Q: What surface does the binder cover on this target, a YopX domain-containing protein from Lachnospiraceae? The binder is an 89-residue minibinder.

Target: MKKIVITRKKKFAGAMMPYWIVYQKTKAEFMSEFGLEGDVCNMSEAGFPIARLDVEELDRIGTRIMNGQTIELELADDISGLFVSTMDGYLSNEINADEYISSEKTVVINTKGGFKDLSHPVIE

Starting binder: MVKEFLRRLLETEDDEDVKDFIRAMLKALEKHEGGEFDEDEFEEKLFEAFDRALEKYAEKNGERDLYELYRRLRRIFELVVYRLKRNNQ

In silico complex, binder last:
Amino acid sequence: MKKIVITRKKKFAGAMMPYWIVYQKTKAEFMSEFGLEGDVCNMSEAGFPIARLDVEELDRIGTRIMNGQTIELELADDISGLFVSTMDGYLSNEINADEYISSEKTVVINTKGGFKDLSHPVIE
Amino acid sequence: MVKEFLRRLLETEDDEDVKDFIRAMLKALEKHEGGEFDEDEFEEKLFEAFDRALEKYAEKNGERDLYELYRRLRRIFELVVYRLKRNNQ
Repeated sequence: MKKIVITRKKKFAGAMMPYWIVYQKTKAEFMSEFGLEGDVCNMSEAGFPIARLDVEELDRIGTRIMNGQTIELELADDISGLFVSTMDGYLSNEINADEYISSEKTVVINTKGGFKDLSHPVIE
Repeated sequence: MVKEFLRRLLETEDDEDVKDFIRAMLKALEKHEGGEFDEDEFEEKLFEAFDRALEKYAEKNGERDLYELYRRLRRIFELVVYRLKRNNQ
């Protein structure tokens, strides 16, 4: 088991929106299973949400992180990838957790976009 | 027109929490059109309206149906932003 520290930057935009850290599936597997397309939340044409993901399912497969929260995760030694999902199917970039662990860096989740683009998670 | 869209939505909406959000967005739009807000203040007020609607609901009800309210407010918010982008082009 290996430990990684993750913080979600406190942001005004999307403050009440939970993010889910997903590490038990690759981003590609997650996208395939949930029928998702693309990484960056472009405003869907004609205002469609990208998806409508079940919060209870997200709670089962991911770890919730709220605005401004810092958490510590235990990862199995063979897990290296991790990314963030929202309940609308907006996904962050996928990172290599081993690089953060080896350099003793905190994973920083930011929220990009806003009024002119849809708010979405990004890992720095 | 974004204000007309919101006024029409307000007329058909039954949920008081959603209606309060729409009213807050209309106020922010009117103040922005009147020069009271710069672009950054305007964006802040729209997000503030969003978060305050959720906070108010959560204070009364906890997480019960909170994420369904979130989805409804997010949808309205996205439609407003989309329409504002189109009107600025």

A: Mostly loops, with a little helix and strand. Every structure and change in binding described here is computed rather than measured.

Q: How does Glu63Asp + Arg74Glu in the binder affect affinity?

A: Predicted affinity decreases. The substitutions shorten a loop acid and reverse a charge in helix 4. Neither this candidate nor the start has a reliable pose, so contacts offer no explanation.

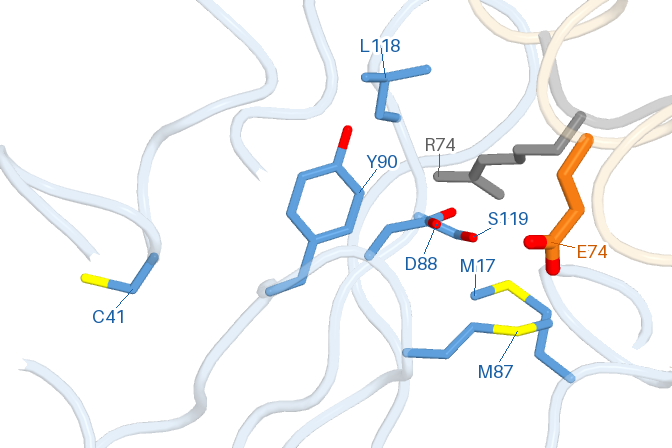
Arg74Glu near target Met87 and Asp88, with the old side chain gray, the new one orange and target residues blue. Only one of the repeated predictions is pictured each time, with dashes for its possible hydrogen bonds; the description keeps to bonds found in a majority of the models.

Q: How would Glu44Met + Leu54Tyr + Arg71Phe change the interaction?

A: It would weaken it, by prediction. These changes in helices 3 and 4 leave the placement uncertain, and none can be blamed individually.

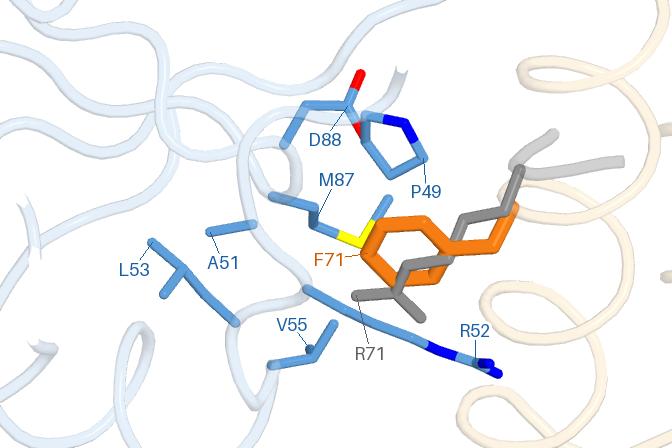
Arg71Phe near target Arg52, Met87 and Asp88.

Q: Is binding preserved, improved or reduced following Leu79Arg + Lys85His?

A: Preserved, as modelled. Neither new helix 4 side chain keeps steady contact with the target.

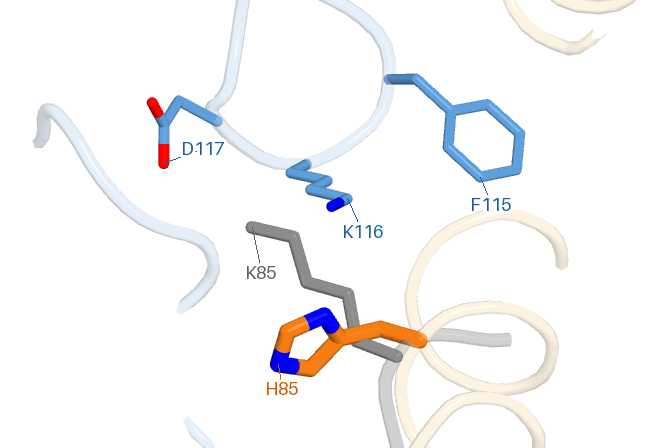
Lys85His near target Phe115, Lys116 and Asp117.

Q: Does Glu78Asp help or hurt?

A: Neither, computationally. The shorter acid in helix 4 rests against target Leu118, but the start remains the baseline.

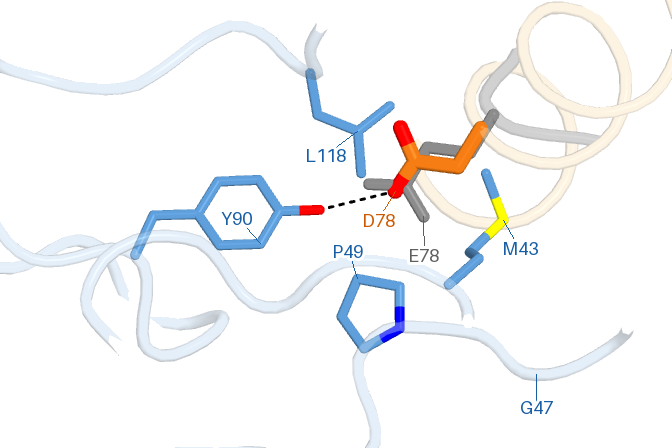
Glu78Asp near target Pro49 and Leu118.

Q: What does Arg74Lys + Glu78Leu do to affinity?

A: Predicted affinity increases, making this the baseline. A credible pose appears, with Lys74 forming a salt bridge to target Asp88 and Leu78 lying against target Phe48. Charge pairing and nonpolar packing are both plausible contributors.

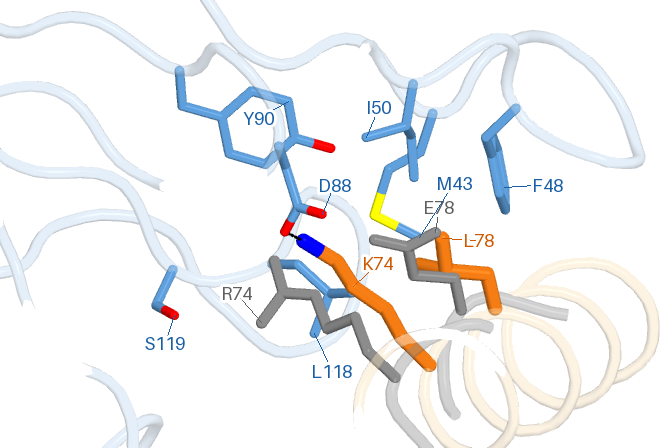
Glu78Leu and Arg74Lys near target Phe48, Asp88 and Leu118.

Q: How would Asp51Ile + Tyr70Asn alter the interaction?

A: It would weaken it greatly in the prediction, and the pose becomes uncertain. Asp51, in helix 3, only grazes the target loop from Phe12 to Met16. Tyr70, in helix 4, contacts target Met17 and Met87 and hydrogen-bonds to Asp88. Asparagine may be too short for that role, though either substitution could be responsible.

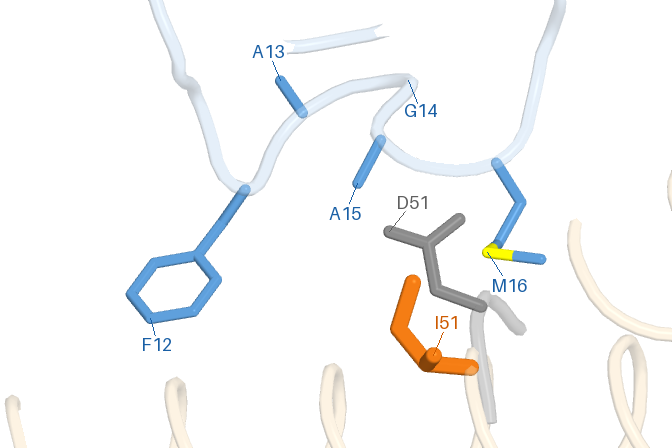
Asp51Ile beside the target loop from Phe12 to Met16.

Q: Is binding preserved after Phe47Leu + Tyr67Phe + Tyr82Ala?

A: It is predicted to improve, and all three enter the baseline. In helix 3, Leu47 keeps target Gly114 and Phe115 but loses Phe12 and Ala13. In helix 4, Phe67 gives up a hydrogen bond to target Arg64 while retaining Met17, Pro18, Val55 and Met87, and Ala82 still touches target Ala46. The contacts don't readily explain the gain.

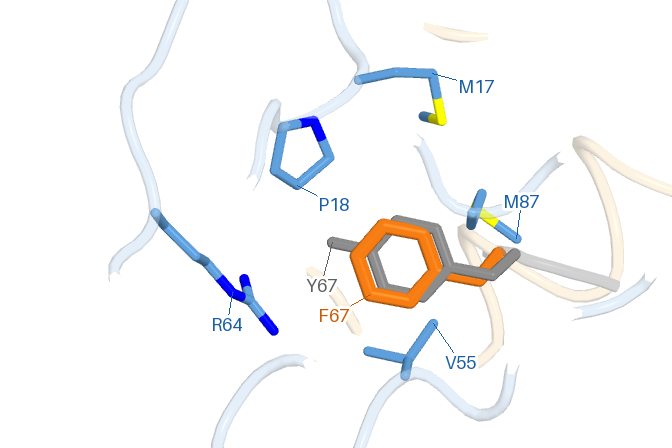
Tyr67Phe among target Met17, Pro18, Val55, Arg64 and Met87.

Q: Does Arg52Val + Arg71Val help or hurt?

A: It hurts predicted binding badly, leaving no dependable pose. In the baseline, binder Arg52 in helix 3 touches target Phe12. Binder Arg71 meets target Met87 and hydrogen-bonds to the Leu53 backbone, despite lying near the like-charged target Arg52. Valines may lack the reach, and they also favor helices less.

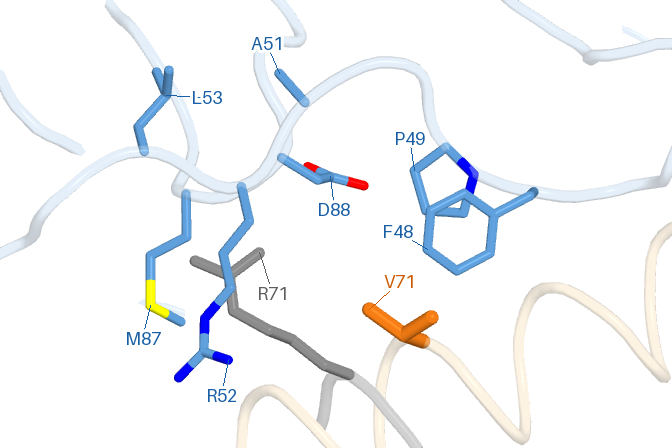
Arg71Val near target Arg52, Leu53 and Met87.

Q: What is the effect of Leu47Tyr + Arg71Tyr on affinity?

A: Computed affinity decreases. Tyr47 reaches target Phe12 and Ala13 and hydrogen-bonds to the Gly114 and Phe115 backbone. Tyr71 removes the like-charge pairing, adds contact with target Ile50 and Asp88, and moves its backbone hydrogen bond from Leu53 to Met87. These apparently favorable contacts don't account for the loss.

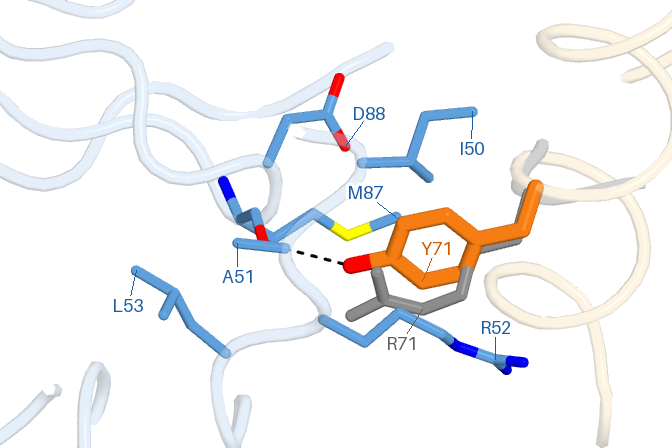
Arg71Tyr near target Ile50, Arg52, Met87 and Asp88.

Q: How would Leu78Tyr change the interaction?

A: It would be expected to weaken it. Leucine touches target Phe48 and Leu118, while tyrosine keeps only Phe48. The larger, more polar ring probably fits less well.

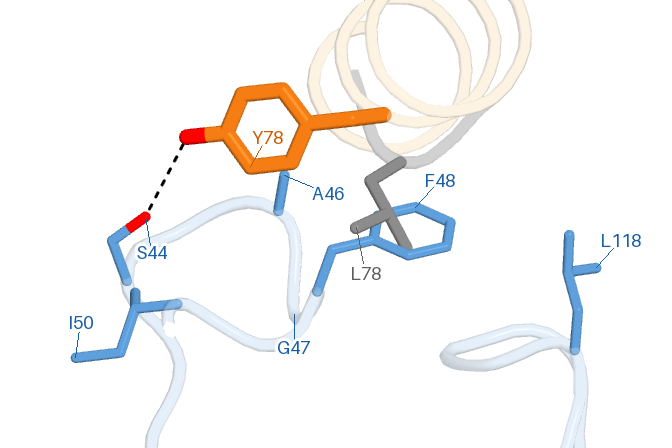
Leu78Tyr near target Phe48 and Leu118.

Q: Is binding preserved, improved or reduced with Asp51Trp?

A: Improved, in the prediction, and Trp51 joins the baseline. Aspartate touches target Phe12 and Ala13 and hydrogen-bonds to the Gly14 backbone. Tryptophan loses that bond but spreads across those residues to Met16, Leu118 and Ser119, while binder Ala58 and Leu66 also meet Met16. Its broad ring seems to bridge two target loops, outweighing some lost packing elsewhere.

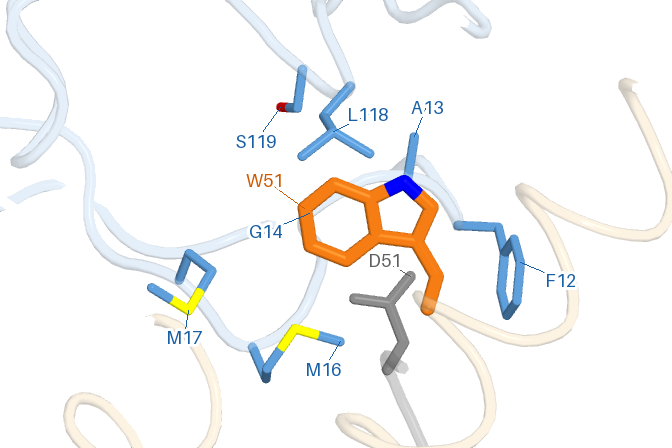
Asp51Trp among target Phe12, Met16, Leu118 and Ser119.

Q: Does Leu29Val help or hurt?

A: Neither, as modelled. This helix 2 position has no lasting target contact with either side chain.

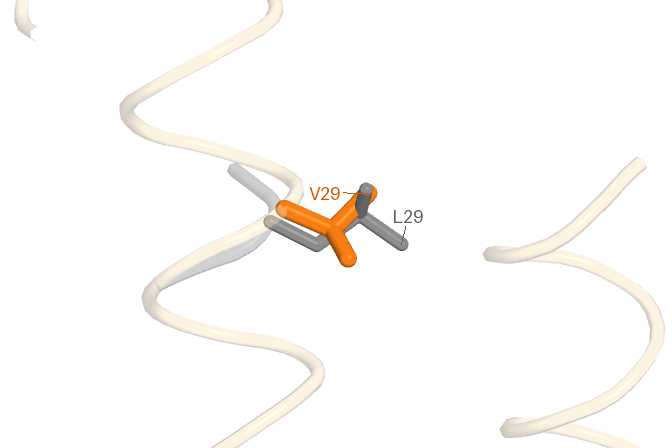
Leu29Val, with no target residue close enough to draw.

Q: How does Phe67Ile affect affinity?

A: Predicted affinity falls sharply. Isoleucine keeps target Val55 and Met87 but loses Met17 and Pro18. Binder Trp51 and Leu54 also leave target Met16, and binder Glu63 loses its salt bridge to target Arg64. A ring apparently fills this patch and steadies its neighbors.

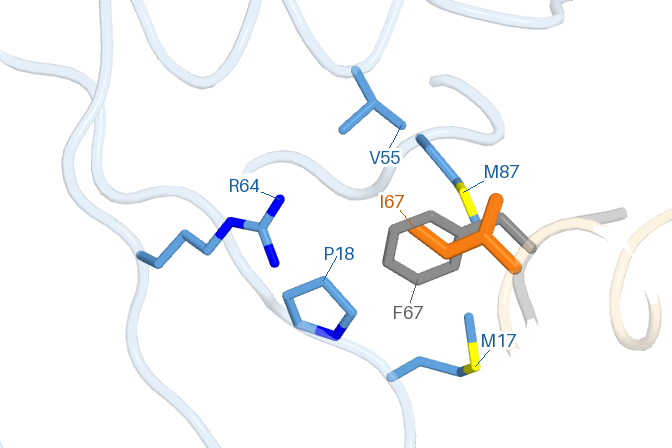
Phe67Ile among target Met17, Pro18, Val55 and Met87.

Q: How would Leu47Phe + Arg71Phe change the interaction?

A: It would strengthen it, by prediction, so both enter the baseline. Restored Phe47 adds target Phe12, Ala13 and Phe115 to leucine's Gly114 and Leu118. Phe71 keeps target Met87 and exchanges Ala51 for Arg52 and Asp88, while binder Glu68 gains a salt bridge to target Arg52. Broader packing and less positive charge may both contribute. Arg71Phe also appears in an earlier losing candidate, so its own share is uncertain.

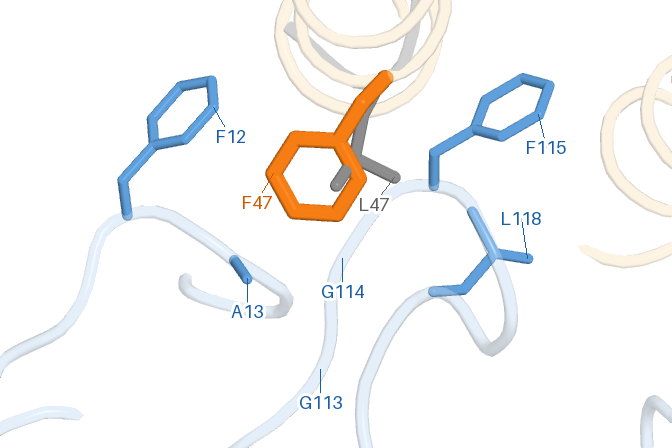
Leu47Phe near target Phe12, Gly114, Phe115 and Leu118.

Q: Is binding preserved following Glu55Met?

A: It is predicted to be preserved, and the baseline stands. Glutamate in helix 3 only brushes target Phe12 and Met16. Methionine settles against Phe12 without clear benefit, suggesting a peripheral position.

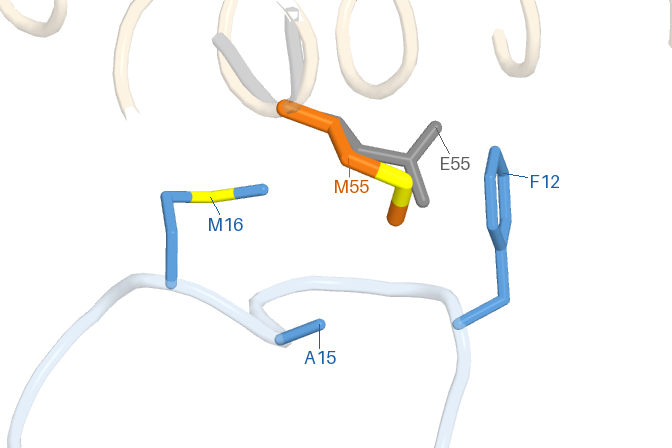
Glu55Met near target Phe12 and Met16.

Q: Does Leu54Glu + Tyr70Arg help or hurt?

A: It hurts predicted binding severely, and no trustworthy pose remains. Leu54 in helix 3 covers target Met16, and Tyr70 covers Met17 while hydrogen-bonding to Asp88. Charges probably suit these methionines poorly, though the two effects cannot be separated.

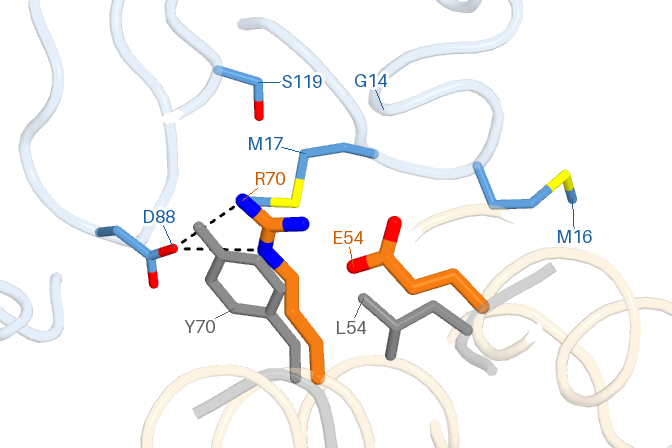
Tyr70Arg and Leu54Glu near target Met16, Met17 and Asp88.

Q: What does Trp51Gln do to affinity?

A: Computed affinity drops steeply. Glutamine keeps target Phe12 and Ala13 and hydrogen-bonds to the Phe12 backbone, but abandons Gly14, Met16, Met17, Leu118 and Ser119. As with aspartate, a backbone hydrogen bond seems a poor replacement for the ring's coverage.

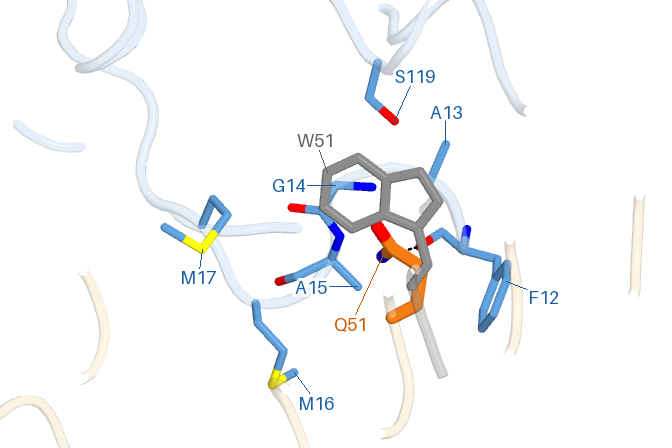
Trp51Gln near target Phe12, Ala13, Met16 and Met17.

Q: Which design is best overall?

A: The baseline carrying Asp51Trp + Tyr67Phe + Arg71Phe + Arg74Lys + Glu78Leu + Tyr82Ala. It has a confidently modelled interface and far better predicted binding than the start.

Final binder: MVKEFLRRLLETEDDEDVKDFIRAMLKALEKHEGGEFDEDEFEEKLFEAFWRALEKYAEKNGERDLFELYFRLKRIFLLVVARLKRNNQ

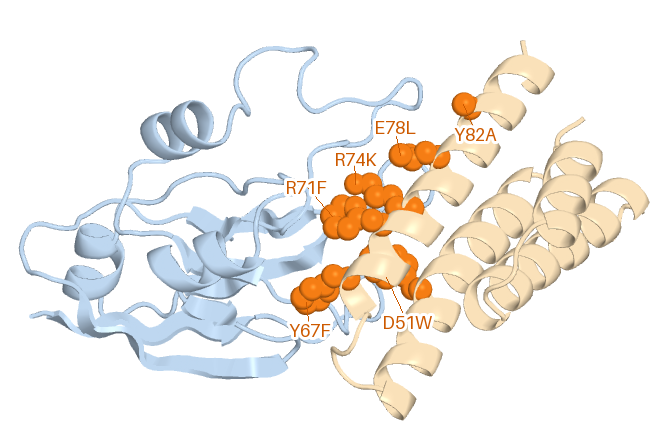
The final complex, with the target pale blue, the binder pale orange and side chains that differ from the start as orange spheres.

Q: What does this target want from a binder?

A: The predictions favor broad nonpolar packing from helices 3 and 4. Single substitutions best support tryptophan at binder position 51, spanning the target's Phe12 and Leu118 loops; a ring at 67, over target Met17 and Pro18; and leucine rather than tyrosine at 78, against target Phe48.

Grouped substitutions suggest phenylalanines at 47 and 71, leucine at 54 against target Met16, and Tyr70 and Lys74 to engage target Asp88. Binder Glu63 and Glu68 pair with target Arg64 and Arg52, while binder Phe77 and Val81 cover target Phe115, though their individual value is untested.

The predictions disfavor smaller polar residues at 51 and isoleucine at 67. Less certainly, they argue against charges facing the methionines, valines at 52 and 71, and tyrosines at 47 and 71 together.